# Side-chain preferences of a minibinder against a ricin-type domain

The target is a RICIN domain-containing protein from Actinomycetes, possibly a single domain of a longer chain. The site combines its N-terminal segment with neighbouring strands and loops. The 65-residue binder meets this surface with two helices and their connecting loop.

Target sequence: MSSTTSRLRGSGSGRCLDVTNASTAAGSAVVIWDCHTPASQLWTTWPGGEIRVYGDKCLDTENQGTANGTRVLIGSCNGQAGQKWTLGADGSVTNVHSGLCLDVNQAATANGSRLILWSCNNQSNQKWARG

Starting binder: MLTEEQREAMRDMGLYLRILRAQRADGLSPFDPAVVAVVEYAKDVLEGLPREIRRRYLRRMRRIL

Predicted starting complex, target first:
């Protein structure tokens, strides 16, 4: 399996996974935002399950949480299970540690809407495509 | 004098170089699709910058790759 760099576009919103305010700081929130070409929307998926932004930050869960509603953020890549994701052929992005899916909170579509972990339900706000 | 749009592009270029350095340090070749994708995004951003600034960034990318 090889690494792939692309935007991740949400099917429910038509918007892209982004880091709020293009922040590089660990702990920064992940949101959806209108798709364009900033580095904050370029995610590199790695064979080991990491989804990286900025080369050294990883899609992560707040405090390694495993509950529905756990906030999704970026963290310094550290190999912990909370930073491991499976990209499913059905468009889902599943957190390995929790078994929960990357979800746009409340199925919102607006710029700045936050990402959480939520029970996988096959709804469009849990579907992501490269591009 | 650079526009705000051009200043944003230069900030993005800094981040693209950071990504490329990390990818190379992790052992990805310059021909790896993940690396090539970043280079293509960076080149698109460079089109909005003055020629001499663009050439300097292209040289920096070449040194990393």
């Amino acid at each position: 399996m090889s690494s792939t760099t692309s935007r991740l576009r949400g099917s429910g919103s038509g918007r892209c996974l982004d880091v709020t305010n293009a922040s590089t700081a660990a702990g920064s929130a992940v949101v959806i935002w209108d798709c364009h070409t900033p580095a904050s929307q370029l995610w590199t998926t790695w064979p080991g399950g990491e989804i990286r932004v900025y080369g050294d930050k990883c899609l992560d869960t707040e405090n390694q949480g495993t509950a529905n509603g756990t906030r999704v953020l970026i963290g310094s890549c550290n190999g912990q299970a909370g930073q491991k994701w499976t990209l499913g052929a059905d468009g889902s992005v599943t957190n390995v540690h929790s078994g929960l899916c990357l979800d746009v909170n409340q199925a919102a579509t607006a710029n700045g809407s936050r990402l959480i972990l939520w029970s996988c339900n096959n709804q469009s706000n849990q579907k992501w495509a490269r591009g | 004098m650079l526009t705000e749009e051009q200043r944003e592009a230069m900030r993005d270029m800094g981040l693209y170089l950071r990504i490329l350095r990390a990818q190379r340090a992790d052992g990805l070749s310059p021909f790896d699709p993940a690396v090539v994708a970043v280079v293509e995004y960076a080149k698109d951003v460079l089109e909005g910058l003055p020629r001499e600034i663009r050439r300097r960034y292209l040289r920096r990318m070449r040194r990393i790759l």

All structures and binding effects described here come from computation rather than measurement. Each variant is built from, and compared with, the best design so far, called the incumbent.

## Helix contacts around target Thr5 and Leu42

The first variant combines Y16N and Q23N in helix 1. Binder Tyr16 hydrogen-bonds to the backbone of target Thr37 and packs against Ala39 and Leu42, while binder Gln23 hydrogen-bonds to target Thr5. Once both mutations are made, the predicted interaction is severely undermined, and no reliable pose emerges. Asparagine is shorter than either original residue and may not reach their partners. The starting design remains the incumbent.

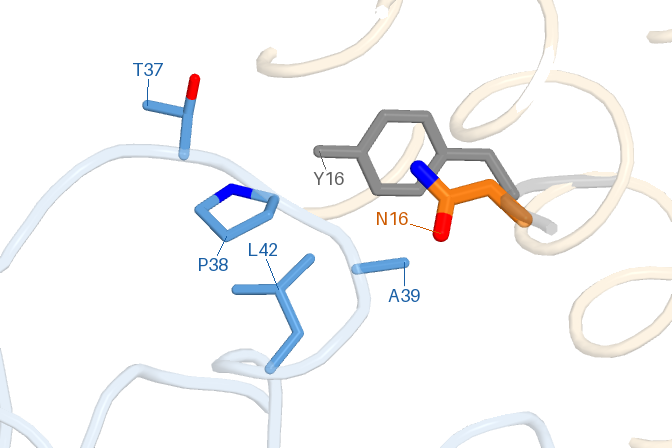
Y16N, overlaid on the starting pose near target Thr37, Ala39 and Leu42, with the old side chain gray, the new one orange and target residues blue. Only one of the repeated predictions is pictured each time, with dashes for its possible hydrogen bonds; the text follows the consensus of the predictions, so the two can differ.

A37Q and Y41F alter helix 2, where binder Ala37 rests on target Thr5 and binder Tyr41 on target Thr37 and Leu42. The modelled hold on the target becomes tighter. Gln37 keeps its packing and adds a hydrogen bond to the target Thr5 backbone, while Phe41 also touches target Arg7. Binder Gln23 loses its bond to Thr5. The longer polar side chain and the less polar ring could each contribute, and both are carried into the new incumbent.

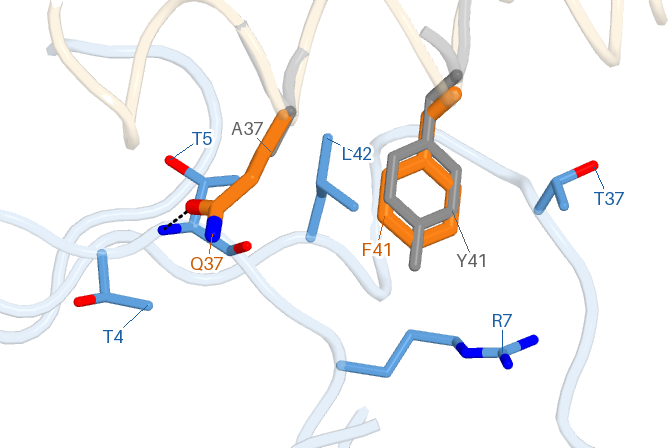
A37Q and Y41F beside target Thr5, Arg7, Thr37 and Leu42.

## The loop and helix faces near target Trp46 and Tyr54

L28P changes the binder loop residue lying against target Trp46, and V38F changes a helix 2 residue touching target Thr5 and Leu42. The binder bearing both is predicted to underperform the incumbent by a wide margin, with no dependable placement. Proline may distort the loop, or phenylalanine may overfill the space that valine occupies.

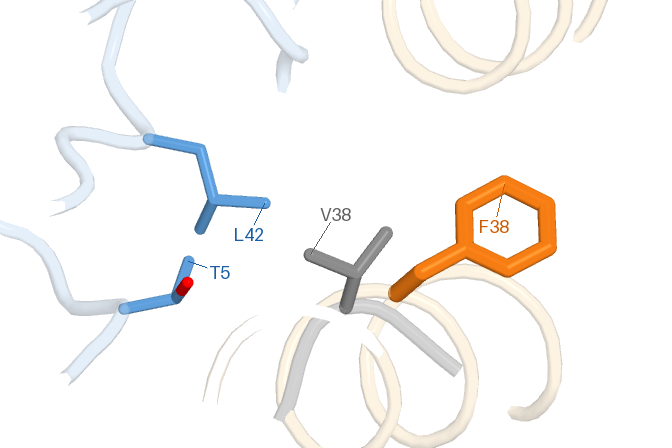
V38F, overlaid on the incumbent's pose, with target Thr5 and Leu42.

The next variant pairs L15F with D26E. Binder Leu15 sits against target Ala39 and Tyr54; binder Asp26 touches target Trp46 and forms a salt bridge with Arg52. For predicted binding, the pair is strongly detrimental and leaves the pose uncertain. Both mutations preserve chemical character but add size, suggesting that at least one position has little spare room.

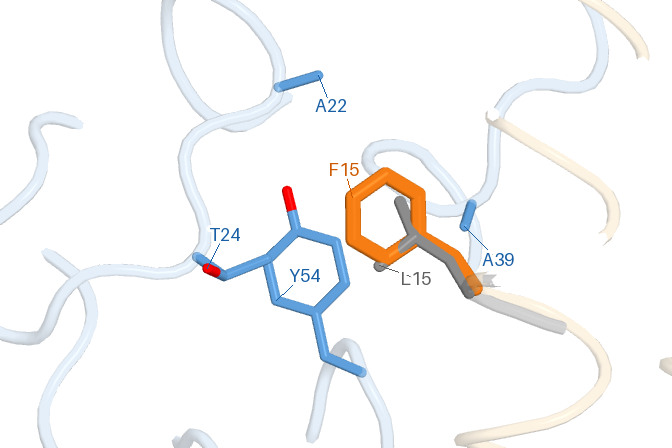
L15F among target Ala22, Thr24, Ala39 and Tyr54.

## Contacts from target Met1 across to Asp56

D32N, Q37E and F41W are introduced together. In the binder loop, Asp32 only grazes target Met1 and Ser3. Binder Gln37 bonds to the target Thr5 backbone, and Phe41 contacts target Arg7, Thr37 and Leu42. Our calculations indicate that the combination disfavors complex formation. Glu37 and Trp41 retain their predecessors' contacts, and Asn32 brushes target Ser2 and Ser3, so the contacts do not explain the decline.

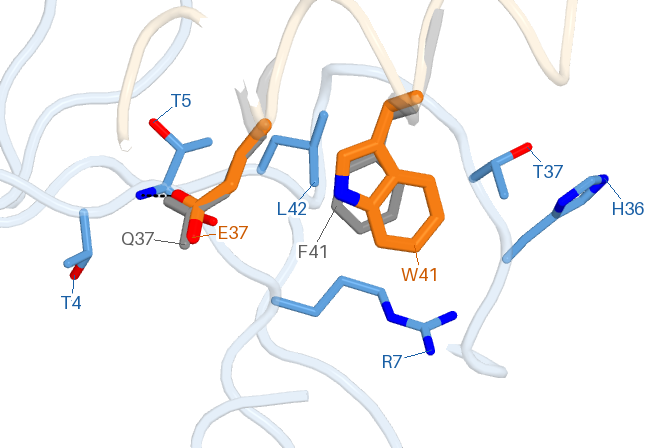
Q37E and F41W near target Thr5, Arg7, Thr37 and Leu42.

D12W, L15I and Q37D replace binder residues that meet, respectively, target Pro38, the Ala39–Tyr54 patch and Thr5. In silico, affinity declines steeply relative to the incumbent, and no convincing complex forms. Tryptophan adds bulk, isoleucine branches close to the helix backbone, and aspartate may be too short to bond to Thr5; any could be responsible.

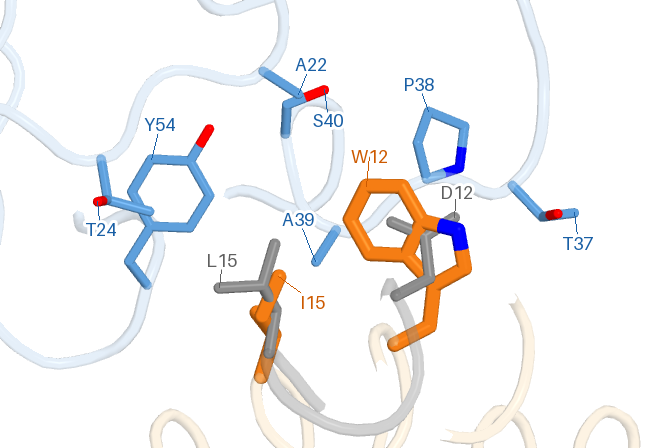
D12W and L15I near target Pro38, Ala39 and Tyr54.

Another variant carries R18P, A34M and F41M. Binder Arg18 bonds to the target Tyr54 backbone and pairs with Asp56, although it lies near the like-charged Lys57. Binder Ala34 packs against target Ser3 and Thr4, with its backbone bonded to Thr5, and Phe41 covers target Leu42. With these mutations, the computed interaction is greatly weakened and its geometry unresolved. Proline cannot make the salt bridge and probably disrupts helix 1, while methionine may crowd position 34.

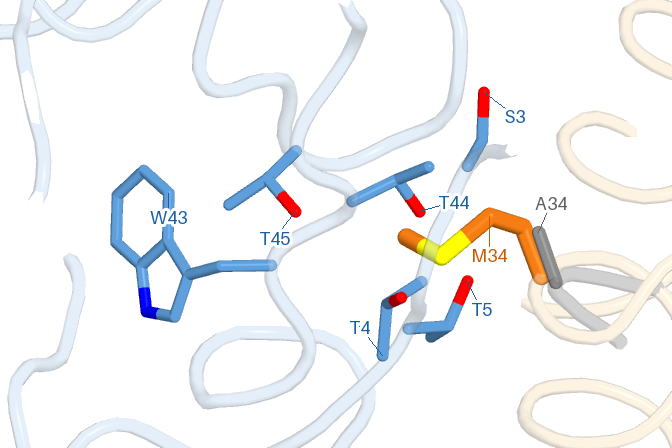
A34M, overlaid on the incumbent's pose, with target Ser3, Thr4, Thr5 and Thr44.

A22I, D32V and F41I place branched hydrophobic residues where binder Ala22 meets target Gly55, Asp32 skims target Met1 and Ser3, and Phe41 meets target Arg7, Thr37 and Leu42. The predicted hold is much looser, without a trustworthy pose. A contact between alanine and glycine implies closely spaced backbones, which isoleucine could force apart, though the other mutations may share the blame.

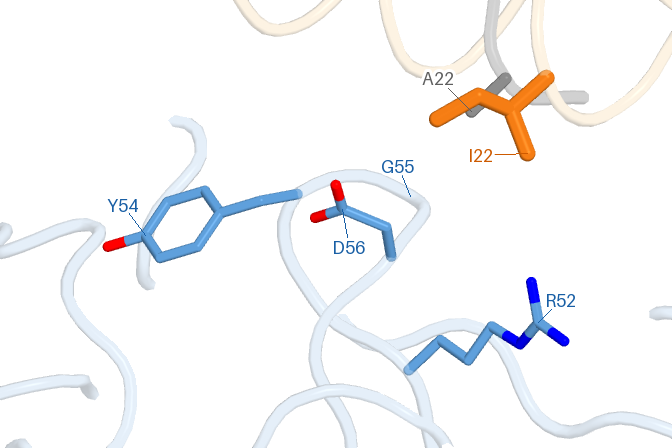
A22I beside target Tyr54, Gly55 and Asp56.

R18K and A34T accompany F41Y, which restores the starting tyrosine. The outgoing binder residues engage target Tyr54 and Asp56 (Arg18), Ser3 to Thr5 (Ala34), and Arg7, Thr37 and Leu42 (Phe41). This binder is computed to fall far short of the incumbent and cannot be placed reliably. Tyr41 is compatible with the starting pose, so suspicion falls mainly on the other mutations. Lysine lacks arginine's broad hydrogen-bonding group, and threonine adds a branch beside the target strand.

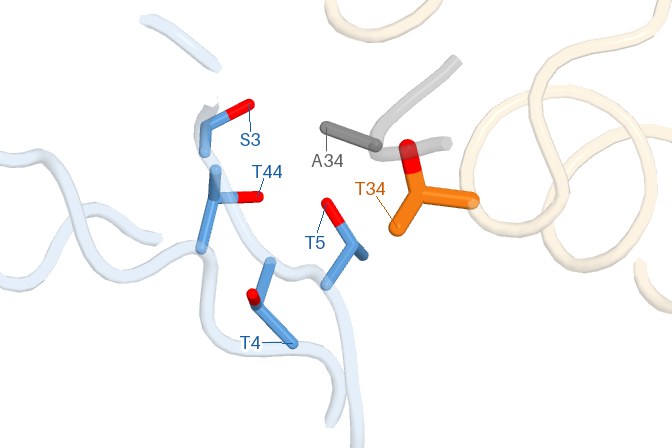
A34T beside target Ser3, Thr4, Thr5 and Thr44.

## Side chains facing target Pro38, Trp46 and Tyr54

L15Y and L28F exchange two binder leucines for aromatics, the first facing target Ala39 and Tyr54 and the second facing Trp46. The pair is predicted to be highly detrimental to binding, and no clear pose results. Every replacement of Leu15 so far occurs in such a variant, which suggests a preference for leucine's shape, although none is tested alone.

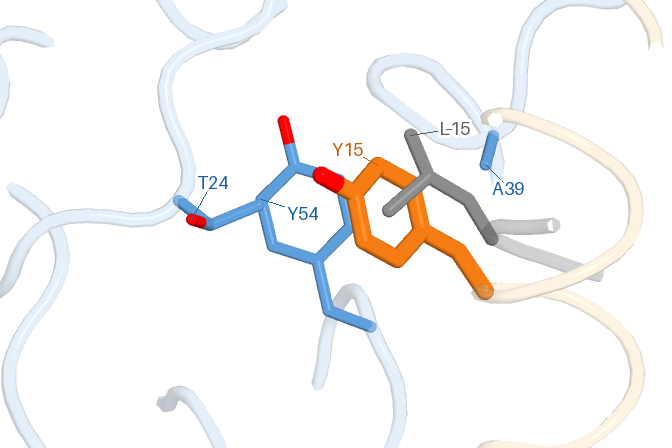
L15Y with target Thr24, Ala39 and Tyr54.

D12M, L28W and A34T affect the binder's contacts with target Pro38, Trp46 and the Ser3–Thr5 stretch, respectively. The calculations indicate that complex formation is heavily disfavored, with no well-defined arrangement. Thr34 again appears in a variant that loses its pose, consistent with crowding, but the larger side chains at 12 and 28 may also matter.

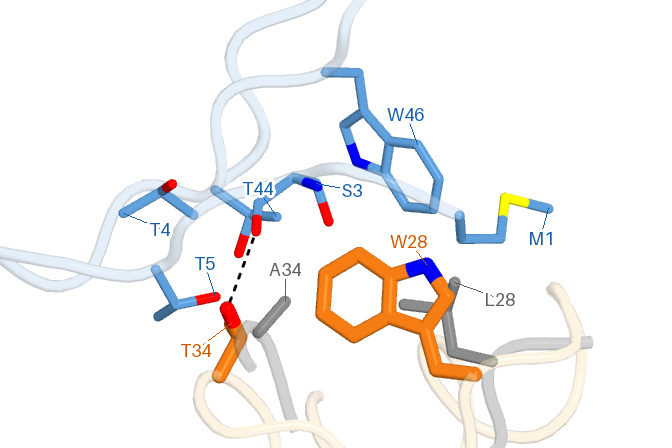
L28W and A34T near target Ser3, Thr4, Thr5 and Trp46.

R18A and A22N act on successive turns of helix 1, where binder Arg18 engages target Tyr54 and Asp56 and binder Ala22 lies on target Gly55. Modelled affinity drops far below the incumbent's, and the binding mode is uncertain. Alanine cannot supply arginine's polar contacts, and asparagine may fit poorly against Gly55.

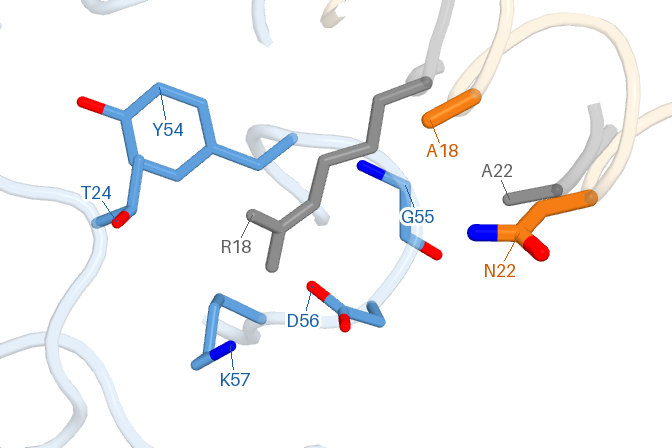
R18A and A22N beside target Tyr54, Gly55, Asp56 and Lys57.

## The target Thr37–Leu42 patch and its neighbours

Y16A and Q37M replace binder Tyr16, which spans target Thr37, Ala39 and Leu42, and binder Gln37, which bonds to the target Thr5 backbone. Once they are made, the predicted interaction is sharply undermined and no credible pose remains. Both remove a hydrogen-bonding group, and alanine also gives up the ring's packing surface, so either could account for the loss.

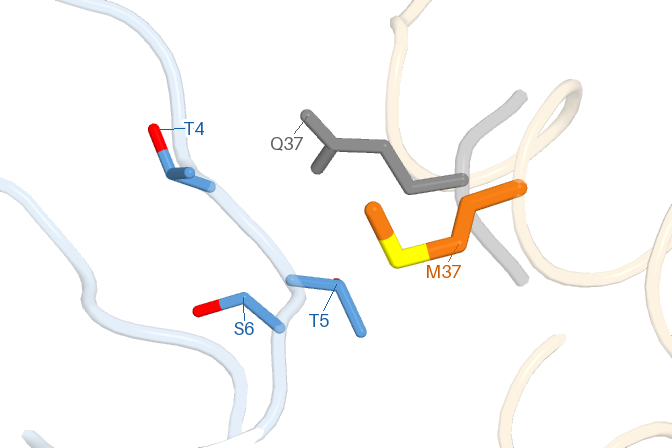
Q37M next to target Thr4, Thr5 and Ser6.

D12S is combined with F41I. Binder Asp12 packs against target Pro38, and Phe41 against target Arg7, Thr37 and Leu42. The computed hold is looser than the incumbent's. Ser12 makes only glancing contact with target Pro38 and Ala39, and Ile41 keeps Thr37 and Leu42 but loses Arg7. Reduced packing may outweigh the return of the bond between binder Gln23 and target Thr5. Because a pose survives here, F41I alone is unlikely to explain the earlier result with A22I and D32V.

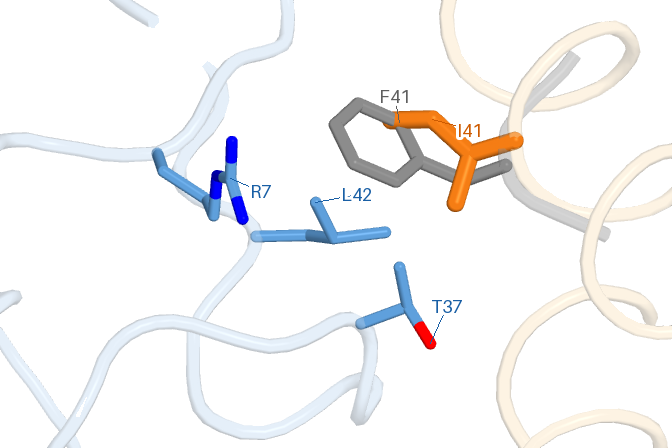
F41I with target Arg7, Thr37 and Leu42.

I19V and F41L shrink binder Ile19, which rests on target Tyr54, and Phe41, at the target Thr37–Leu42 patch. The binder bearing them is predicted to perform far below the incumbent, with its position undetermined. Since the similarly sized isoleucine at 41 permits a pose, shortening Ile19 is a plausible cause, although leucine's different shape cannot be excluded.

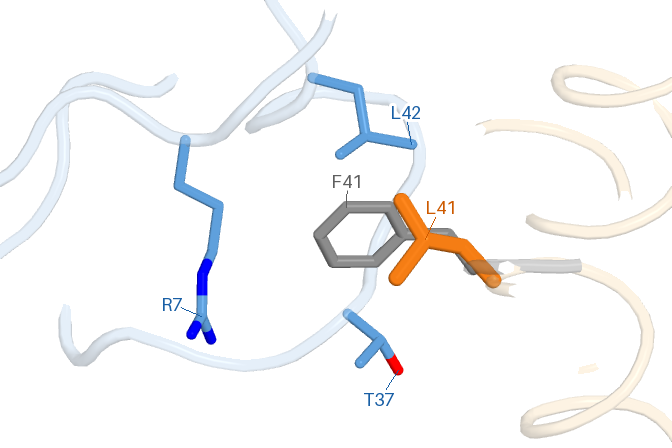
F41L with target Arg7, Thr37 and Leu42.

## The binder loop and the target N-terminus

D26N, L28F and A34G lie in and around the binder loop. Asp26 touches target Trp46 and pairs with Arg52, Leu28 also touches Trp46, and Ala34 lies against target Ser3 and Thr4 with a backbone bond to Thr5. For predicted binding, the combination is strongly beneficial, and it becomes the incumbent.

Asn26 stays on target Trp46 but gives up the salt bridge. Phe28 spreads across target Met1, Ser2, Ser3, Trp46 and Pro47. Gly34 keeps the Thr5 bond and adds a backbone-to-backbone hydrogen bond with target Ser3. Elsewhere, binder Asp32 gains a bond to target Ser2, Leu15 reaches target Thr24, and Arg18 packs against target Tyr54.

Removing the methyl group at 34 may let the backbones approach while the ring at 28 supports the target's N-terminus, but no mutation can be credited individually. The earlier result with L15Y and L28F therefore points to Tyr15, or to Phe28 needing these neighbouring mutations.

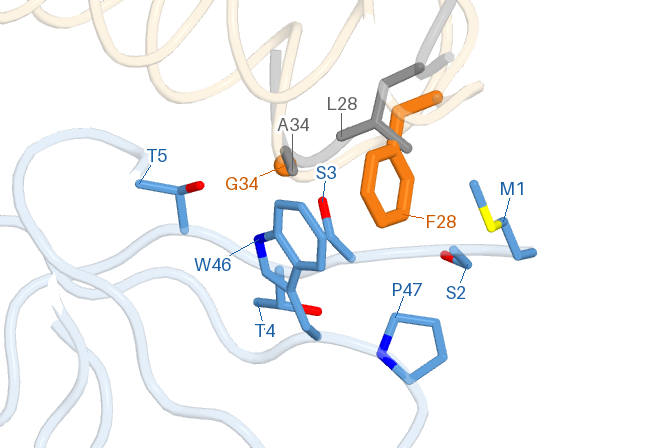
L28F and A34G with target Met1 to Thr5, Trp46 and Pro47.

## What the target wants from a binder

The best design carries D26N, L28F, A34G, A37Q and Y41F. It is predicted to bind far better than the starting design, and its interface is modelled with confidence.

Final binder: MLTEEQREAMRDMGLYLRILRAQRANGFSPFDPGVVQVVEFAKDVLEGLPREIRRRYLRRMRRIL

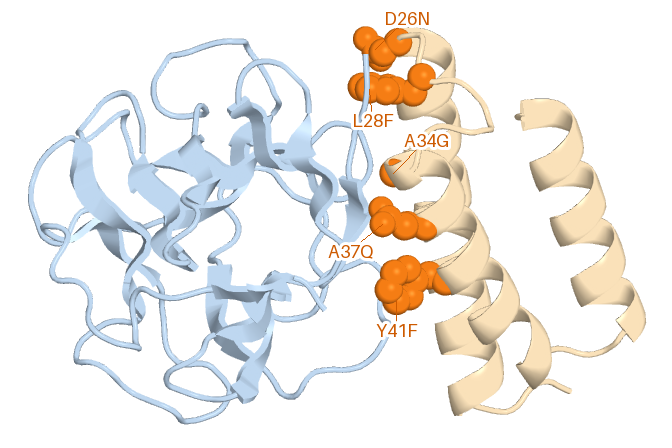
The whole final complex, with the target pale blue, the binder pale orange and side chains that differ from the start as orange spheres.

On binder helix 1, the predictions favor Leu15 and Ile19 as hydrophobic partners for target Tyr54, and Tyr16 to cover target Ala39 and Leu42 while bonding to the Thr37 backbone. They favor Arg18 opposite target Asp56 and a small Ala22 against target Gly55. In the final model, binder Arg11 and Asp12 also bond to the backbones of target Ala22 and Ala39, respectively.

Around the binder loop, the favored combination is Asn26 and Phe28 on target Trp46, a polar Asp32 bonding to target Ser2 and Ser3, and Gly34 against the target backbone. On helix 2, it is hydrogen-bonding Gln37 and compact Val38 at target Thr5, with Phe41 over target Thr37 and Leu42.

The predictions argue against added bulk at binder positions 22, 34 and 38, reshaping Leu15, shortening Tyr16, Arg18 or Ile19, and proline at 18 or 28. Because every variant combines mutations, these preferences for individual positions remain inferences.